# Minibinder side-chain changes against a Vibrionaceae sensor/response regulator hybrid

The target is a probable sensor/response regulator hybrid from Vibrionaceae, possibly just one domain of it.

Target sequence: MLVVDDIKMNQIIIKEMLSKLSIKPDITNNGIEALEAAKSKEYDIILMDCRMPEMDGFEATTKLRERAFKRPIIALTASTTKTERALCFDSGMDDVLTKPYRAADLLHLLTKWCHP

Starting binder: MSARERERMLRRLFGDRDPFLMEILRDMGERMSEEGVSAREMERFFGRAAARHRRMIREARRRRASREAAGRMYLRFMFRLARDFLRVEEEARQ

Predicted starting complex, target first:
């Protein structure tokens, strides 16, 4: 699992939640780092923050799909607008998790896209 | 069922040793209440989940499961819990 989020507090929160599920994610701070991480490691799912400096989640997702990355990419977004949602799916994301999310929301998402 | 009654039920069924699991169970109970799921159906759902939880704990102990193996058993329990919950919500909307 790869988690991409530029805000340290968000990284700490999700890392702690995933730790309770015995999941240890790799964490990157922007789309550029996410692309580099995906070159060196095969991830079964990516949680991608949409709005980040340097390279945002939409551009990073587009580039991952151009590189034939086929696993689930889940948008992390603060926005519930139809426009933002459409942009997520148009860039190649498979689903959306709206911030702030509870542990149950993360669990439901993982249950949908991951097979233990 | 009131939030207070749900909390007492969840503590009776699962104890209080796993705050993370309790947080998820509370959220599920709150959502089921909002969807109009009856107290009886809620008790049945959580009762079955608690039985699976106890079975998981006993099996991990019996097998002397490693930290990694126990973690995988816990994740399987959590995924089953989430799948069963989504099924309950789907039925409540029909």
């Amino acid at each position: 699992m790869l988690v991409v989020d530029d805000i340290k507090m968000n990284q700490i929160i999700i890392k702690e939640m995933l730790s309770k599920l015995s999941i240890k994610p790799d964490i990157t701070n922007n789309g550029i780092e996410a692309l580099e991480a995906a070159k060196s490691k095969e991830y079964d799912i990516i949680l991608m923050d949409c709005r980040m400096p340097e390279m945002d989640g939409f551009e990073a997702t587009t580039k991952l799909r151009e590189r034939a990355f086929k696993r689930p990419i889940i948008a992390l977004t603060a926005s519930t607008t139809k426009t933002e949602r459409a942009l997520c799916f148009d860039s190649g994301m498979d689903d959306v998790l709206t911030k702030p999310y509870r542990a149950a929301d993360l669990l439901h998402l993982l249950t949908k896209w991951c097979h233990p | 069922m009131s939030a207070r009654e749900r909390e007492r039920m969840l503590r009776r069924l699962f104890g209080d040793r796993d705050p993370f699991l309790m947080e998820i169970l509370r959220d599920m109970g709150e959502r089921m209440s909002e969807e109009g799921v009856s107290a009886r159906e809620m008790e049945r759902f959580f009762g079955r989940a608690a039985a699976r939880h106890r079975r998981m704990i006993r099996e991990a102990r019996r097998r002397r499961a490693s930290r990694e193996a126990a973690g995988r058993m816990y994740l399987r329990f959590m995924f089953r819990l989430a799948r069963d919950f989504l099924r309950v919500e789907e039925e409540a909307r029909q």

All structures and binding outcomes here are predictions from modeled target–binder complexes, not measurements.

## Leu25→Val/Tyr74→Arg

Applied to the starting binder, Leu25→Val/Tyr74→Arg is predicted to be roughly neutral for binding. Position 25, on helix 2, makes no lasting target contact with either side chain. On helix 4, Tyr74 only grazes the target's Lys20, whereas arginine hydrogen-bonds to that residue's backbone. The new bond brings no evident gain, and the starting design stays.

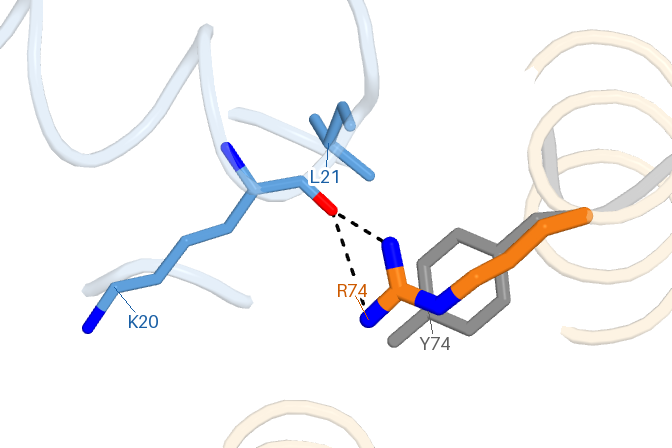
Tyr74→Arg beside the target's Lys20 and Leu21, with the old side chain in gray, the new one in orange and target residues in blue. Throughout, dashed lines are the polar contacts of just the one model drawn; the description keeps to bonds found in a majority of the models.

## Ile24→Val/Gly71→Arg

The model suggests that Ile24→Val/Gly71→Arg leaves affinity far lower than before. Ile24 normally sits against the target's Ala103, Ala104 and Leu107, and Gly71 lies just within reach of its Leu21 and Ser22. The mutant cannot be placed reliably on the target. Valine may underfill the hydrophobic patch, or arginine may crowd a spot that held no side chain. Both changes are dropped.

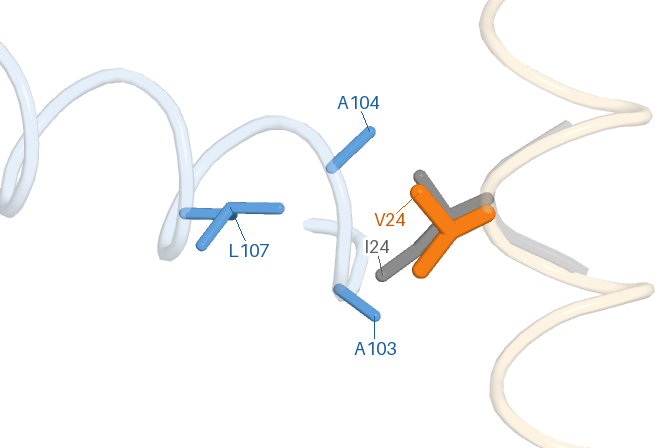
Ile24→Val with the target's Ala103, Ala104 and Leu107.

## Met28→Phe/Tyr74→Trp

Predicted affinity following Met28→Phe/Tyr74→Trp turns out higher. Met28 only brushes the target's His108, while phenylalanine rests on its Ala104. Trp74 hydrogen-bonds to the backbone of target Lys20, as arginine did, and also packs against target Leu21. Elsewhere, binder Leu86 takes over from Phe85 against His108, and binder Asp27 is no longer close to the target's like-charged Asp105.

Added hydrophobic contact is a plausible reason for the gain, though the credit cannot be split between the two rings. This becomes the best design so far.

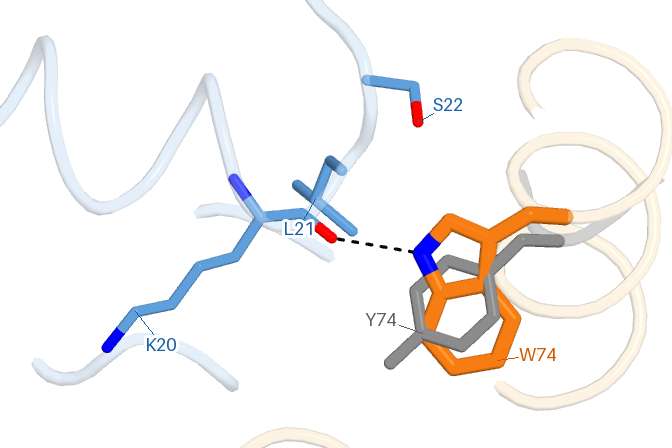
Tyr74→Trp with the target's Lys20, Leu21 and Ser22.

## Arg76→Gln/Arg83→Ile

For binding to the target, Arg76→Gln/Arg83→Ile is expected to be harmful. In the best design so far, Arg76 has only a marginal contact with target Pro116, and glutamine has none that persists. Ile83 lies on target Thr111 just as arginine did. The clearer losses are indirect: binder Ile24 leaves Ala104, and binder Phe79 leaves Cys114 and Pro116, which suggests a looser fit. Both arginines stay.

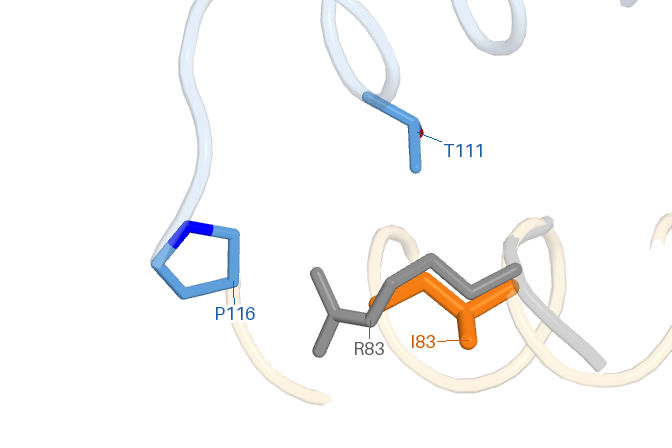
Arg83→Ile with the target's Thr111 and Pro116.

## Glu23→Val/Phe79→Leu

Applied to this binder, Glu23→Val/Phe79→Leu is predicted to be detrimental. Glu23, on helix 2, gives up only a glancing contact with target Ala103. Phe79, on helix 4, spans the target's Leu107, Leu110, Thr111, Cys114 and Pro116, but leucine reaches just Leu110 and Pro116. Binder Ala82 also comes off Thr111. Leucine is hydrophobic too, yet it probably lacks the breadth to cover this surface. The mutant is set aside.

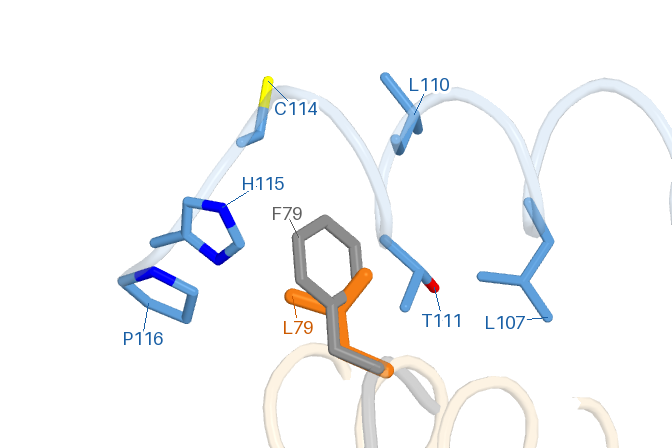
Phe79→Leu among the target's Leu107, Leu110, Thr111, Cys114 and Pro116.

## Phe20→Asp/Arg76→Met

Modeling puts affinity after Phe20→Asp/Arg76→Met far below that of the best design so far, with no dependable binding arrangement. The binder's Phe20, on helix 2, normally nestles against the target's Lys20, Leu21 and Ala103. Aspartate removes the ring and puts a charge beside nonpolar groups, where shedding water is costly. That seems a likelier cause than the change at the peripheral Arg76. Neither is kept.

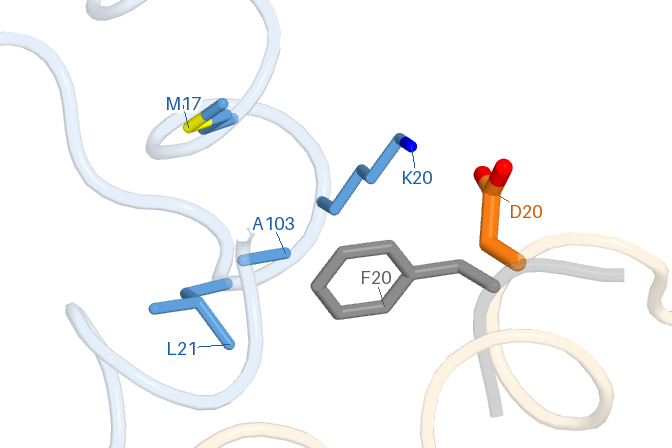
Phe20→Asp with the target's Met17, Lys20, Leu21 and Ala103.

## Asp16→Glu/Arg40→Glu

Computed affinity following Asp16→Glu/Arg40→Glu is essentially unchanged. Binder position 16 is in a loop and position 40 is on helix 3, and neither engages the target steadily before or after. Even a charge reversal appears to be tolerated at this spot away from the interface. The best design so far is unaltered.

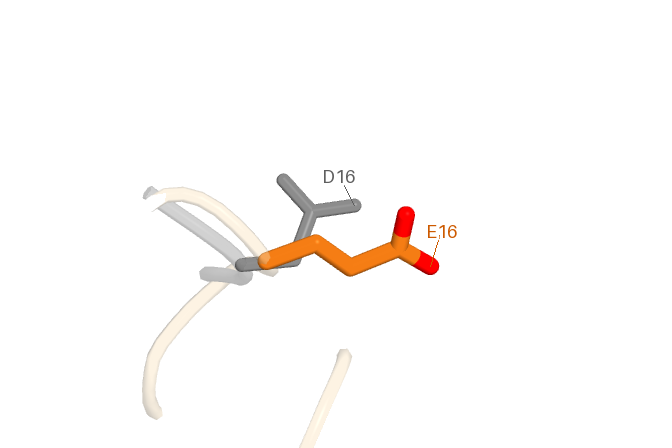
Asp16→Glu, with no target residue near enough to be drawn.

## Phe20→Leu/Phe28→Leu

For binding, Phe20→Leu/Phe28→Leu is predicted to be very harmful. It takes away the ring that meets the target's Lys20, Leu21 and Ala103, along with the one on its Ala104, and the model no longer settles on a trustworthy complex. Since leucine preserves the nonpolar character, size and shape probably matter at one or both sites. The phenylalanines remain.

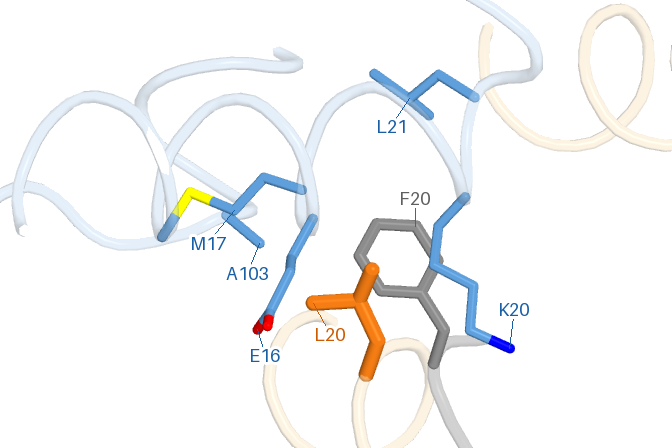
Phe20→Leu with the target's Met17, Lys20, Leu21 and Ala103.

## Arg31→Glu/Arg76→Tyr

In this binder, Arg31→Glu/Arg76→Tyr is expected to weaken binding. Arg31, on helix 2, forms a salt bridge with target Asp105 while sitting near the positive target Arg102. Glutamate reverses this, pairing with Arg102 but approaching the negative Asp105. Tyr76 gains packing on target Pro116, and binder Asp27 on Arg102.

The contacts do not clearly explain the decline. One possibility is that Arg102, which already pairs with Asp27, has less use for another acid than Asp105 has for a base. The changes are not carried forward.

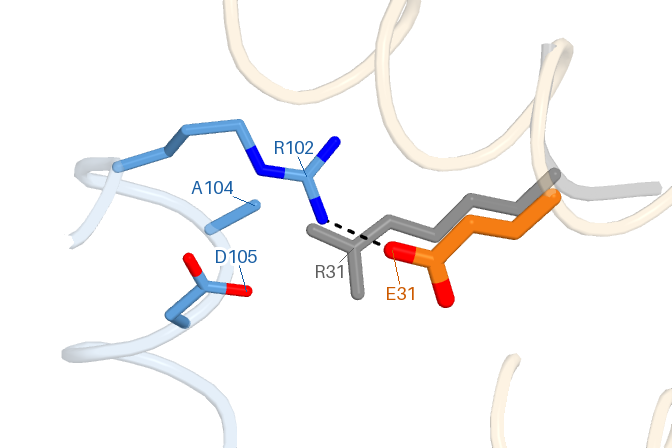
Arg31→Glu with the target's Arg102, Ala104 and Asp105.

## Glu23→Gln/Arg83→Gln

The model suggests that Glu23→Gln/Arg83→Gln lowers affinity. Gln23 loses the faint contact with target Ala103, Gln83 still lies against target Thr111, and binder Asp27 adds packing on target Arg102. Little here accounts for the result. Both changes remove a charge, so longer-range electrostatics or helix stability could be involved. The mutant is dropped.

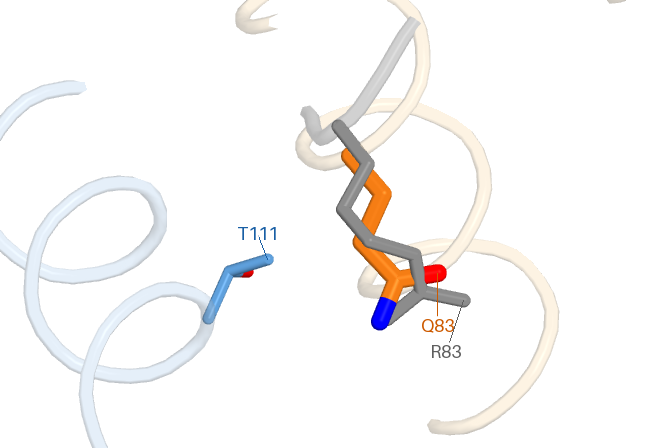
Arg83→Gln beside the target's Thr111.

## Leu75→Phe/Phe79→Tyr

Modeled affinity following Leu75→Phe/Phe79→Tyr comes out lower. Leu75, on helix 4, fits against the target's Leu21, Ile23 and Pro116, and phenylalanine lets go of Leu21. Tyr79 hydrogen-bonds to the backbone of target Thr111 and Cys114 and keeps packing on Thr111 and Pro116, but no longer packs on Leu107, Leu110 or Cys114. The new polar bonds apparently do not make up for the lost hydrophobic contact, and neither change is retained.

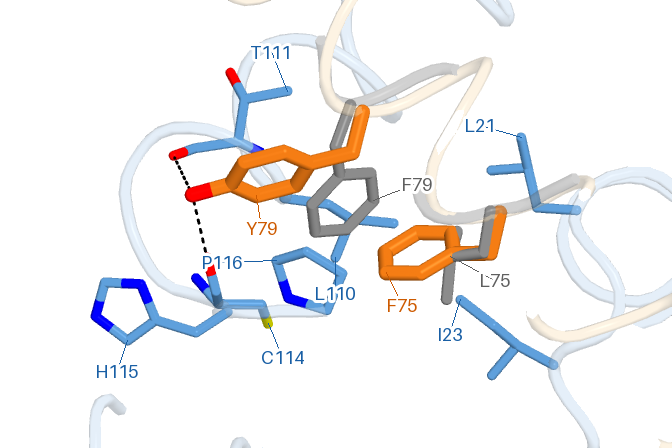
Leu75→Phe/Phe79→Tyr with the target's Leu21, Ile23, Leu110, Thr111, Cys114 and Pro116.

## Glu23→Gln/Leu75→Tyr

For target binding, Glu23→Gln/Leu75→Tyr is computed to be severely harmful. Binder Gln23 again has no stable contact. Like phenylalanine, Tyr75 keeps the target's Ile23 and Pro116 but misses its Leu21. Other contacts appear without rescuing the mutant: the backbone of binder Gly71 hydrogen-bonds to Ser22, Asp27 packs on Arg102, and Phe85 returns to His108.

The earlier Gln23 mutant suffered less, which points tentatively to a poor fit for the ring at 75. Both changes are discarded.

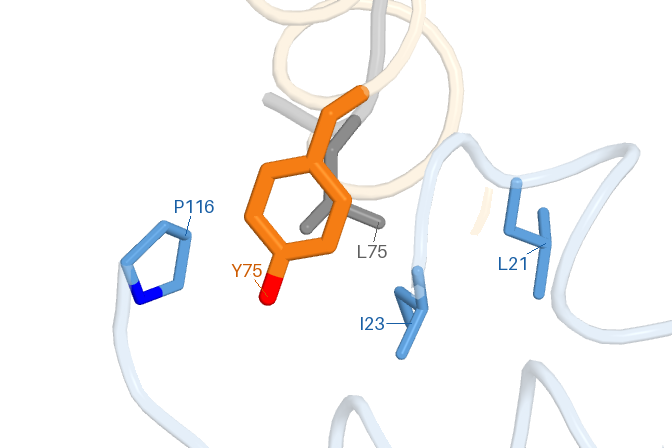
Leu75→Tyr with the target's Leu21, Ile23 and Pro116.

## Arg54→Glu/Leu86→Glu

Applied to this binder, Arg54→Glu/Leu86→Glu is predicted to be beneficial. Position 54, on helix 3, has no steady target contact either way. On helix 4, Glu86 keeps the packing that leucine had on target His108 and adds a hydrogen bond to it. Binder Ala82 and Arg83 both come away from target Thr111.

A carboxylate suits a histidine, whose ring can donate a hydrogen bond, so Glu86 is the likelier contributor, although an indirect effect of Glu54 cannot be excluded. Both join Phe28 and Trp74 in the new best design so far.

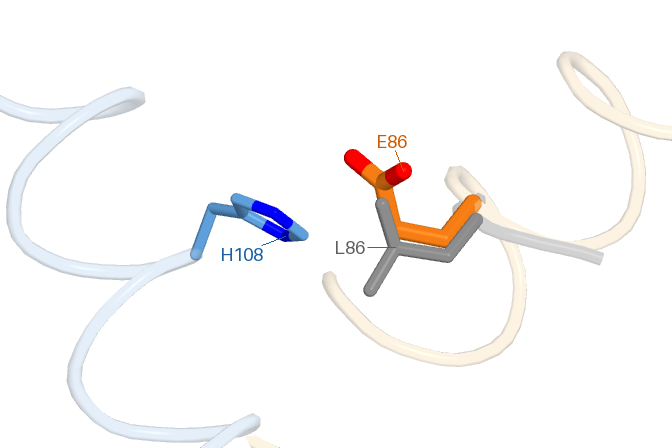
Leu86→Glu beside the target's His108.

## Phe28→Tyr/Ala82→Met

The model suggests that Phe28→Tyr/Ala82→Met leaves affinity much lower, and it finds no convincing way to dock the mutant. Phe28 had been resting on target Ala104, and Ala82 on target Leu107. An alanine that touches the target implies a close approach, so methionine may hold helix 4 away. The added hydroxyl at 28 could also be hard to accommodate. Neither change is adopted.

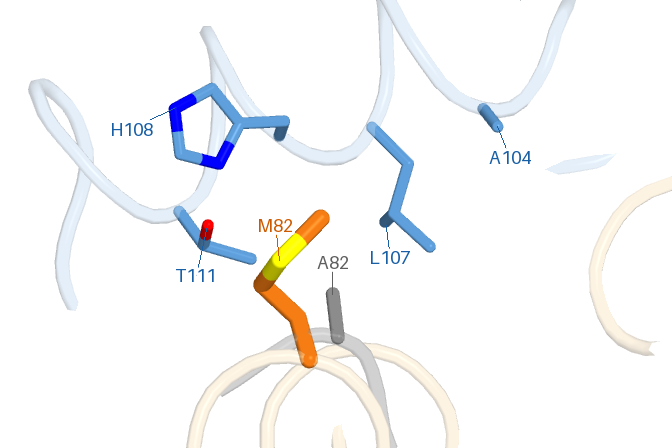
Ala82→Met with the target's Ala104, Leu107, His108 and Thr111.

## Phe79→Tyr/Glu86→Ala

Predicted affinity following Phe79→Tyr/Glu86→Ala turns out lower. This time, with Leu75 in place, Tyr79 retains all the packing partners of phenylalanine. Ala86, however, loses the hydrogen bond to target His108 and scarcely reaches it. Binder Ala82 and Arg83 regain Thr111, while Leu75 loses Pro116. The result fits a useful role for Glu86, though the tyrosine hydroxyl may carry its own cost. The best design so far stands.

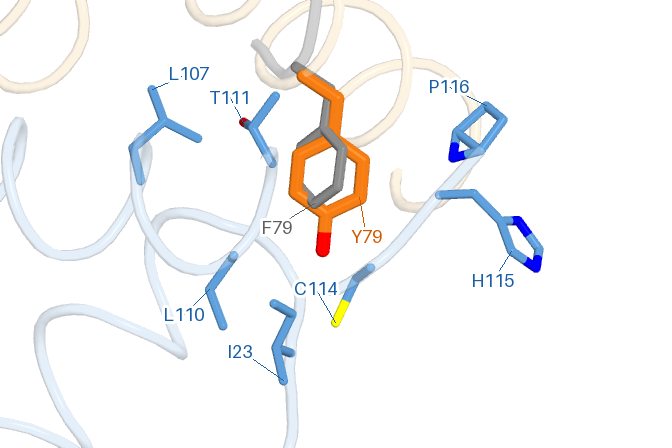
Phe79→Tyr among the target's Leu107, Leu110, Thr111, Cys114 and Pro116.

## Phe79→Ile/Glu86→Thr

For binding, Phe79→Ile/Glu86→Thr is expected to be strongly harmful. Ile79 holds on to the target's Leu110, Thr111 and Pro116 but loses Leu107 and Cys114. Thr86 is polar, yet seems too short to bond with target His108 and only skims it. Both residues also branch at the beta carbon, which helices tend to disfavor. The mutant is not kept.

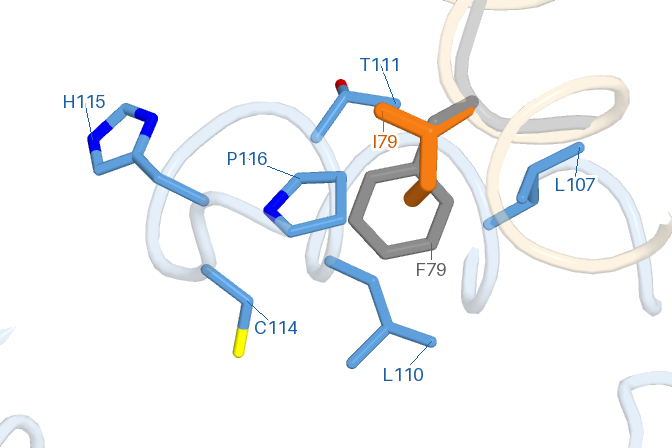
Phe79→Ile among the target's Leu107, Leu110, Thr111, Cys114 and Pro116.

## Phe20→Tyr/Leu75→Phe

Applied to this binder, Phe20→Tyr/Leu75→Phe is predicted to be highly detrimental. Tyr20 meets the same target residues as before: Lys20, Leu21 and Ala103. Phe75 again misses target Leu21, and although binder Arg83 regains Thr111, the unchanged Phe79 loses Leu107 and Leu110.

Position 79 lost those same leucines in the other Phe75 mutant, so a ring at 75 may displace its neighbor one helical turn away. A penalty from the hydroxyl at 20 is also possible. Both changes are left behind.

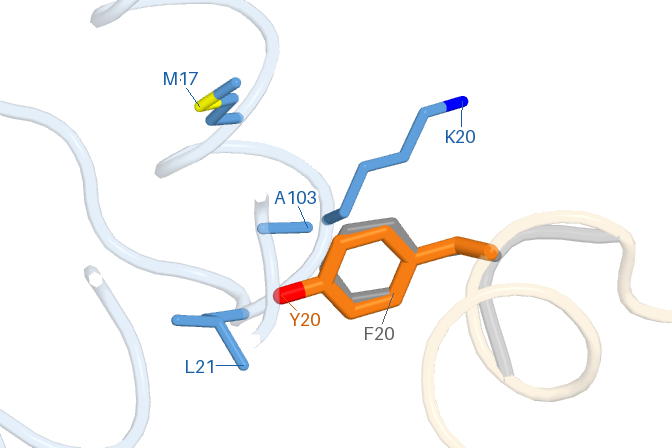
Phe20→Tyr with the target's Met17, Lys20, Leu21 and Ala103.

## Leu75→Ile/Phe79→Ile

Modeling indicates that Leu75→Ile/Phe79→Ile leaves affinity far lower than before. Ile75 keeps target Leu21 but gives up Ile23 and Pro116, while Ile79 packs only on Pro116. Binder Arg83 returns to target Thr111, but much of the hydrophobic contact from helix 4 is gone. Leucine and isoleucine are the same size, so the contacts lost at 75 may reflect shape. Leu75 and Phe79 stay.

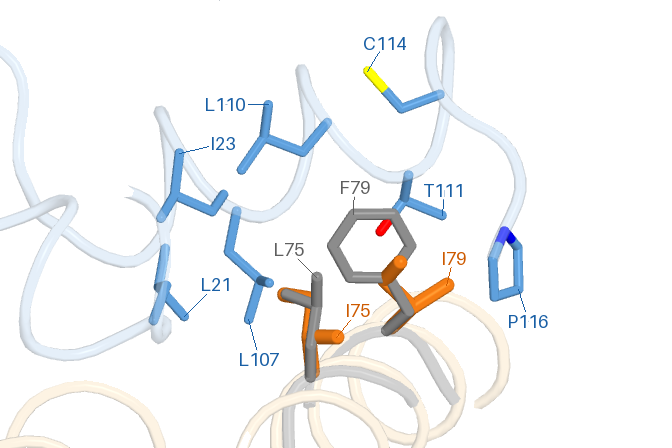
Leu75→Ile/Phe79→Ile with the target's Leu21, Ile23, Leu107, Leu110, Thr111, Cys114 and Pro116.

## Trp74→Tyr/Phe79→Met

Computed affinity following Trp74→Tyr/Phe79→Met is lower. Restoring the original tyrosine removes the hydrogen bond to the backbone of target Lys20 and the packing on target Leu21. Met79 keeps only target Pro116, which binder Leu75 now loses. A flexible chain appears to be a poor substitute for the flat ring at 79, though either change could be responsible. Neither is carried forward.

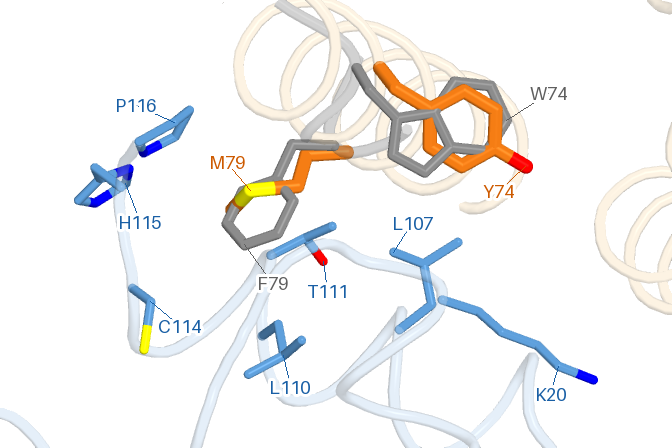
Trp74→Tyr/Phe79→Met with the target's Lys20, Leu107, Leu110, Thr111, Cys114 and Pro116.

## The resulting design

The best design overall carries Met28→Phe/Arg54→Glu/Tyr74→Trp/Leu86→Glu. It is predicted to bind far better than the starting binder, and its interface is modeled with confidence.

Final binder: MSARERERMLRRLFGDRDPFLMEILRDFGERMSEEGVSAREMERFFGRAAARHERMIREARRRRASREAAGRMWLRFMFRLARDFERVEEEARQ

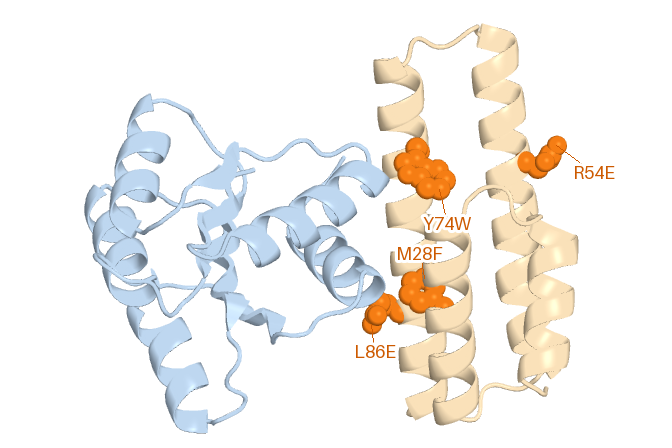
The whole final complex, with the target in pale blue, the binder in pale orange and side chains that differ from the start as orange spheres.

## What this target wants from a binder

The predictions favor two helices presenting closely fitted hydrophobic side chains, flanked by a few polar partners. Because changes came in pairs, the preference at any one position is an inference.

On binder helix 2, they favor phenylalanine at 20 against the target's Lys20, Leu21 and Ala103, isoleucine at 24 against Ala103, Ala104 and Leu107, and phenylalanine at 28 on Ala104. Binder Asp27 and Arg31 supply salt bridges to target Arg102 and Asp105, respectively.

On helix 4, they favor tryptophan at 74, which combines a hydrogen bond to the target's Lys20 backbone with packing on Leu21. Leucine suits 75, reaching the target's Leu21, Ile23 and Pro116 together, and phenylalanine suits 79, covering the patch from Leu107 to Pro116. Binder Met78, never varied, links target Leu21 and Leu107, with the small Ala82 also on Leu107. At 86, glutamate offers both the reach and the hydrogen bonding to engage target His108.

The predictions disfavor replacing the rings at 20 and 79, even with tyrosine or other hydrophobic residues, as well as putting a ring at 75 or shortening 86. Bulk at 71 or 82 is also suspect. Mutants that replace Glu23, Arg76 or Arg83 all fare worse for less clear reasons, so those are best left alone. Above all, the modeled results argue against giving up well-fitted hydrophobic packing to gain a hydrogen bond.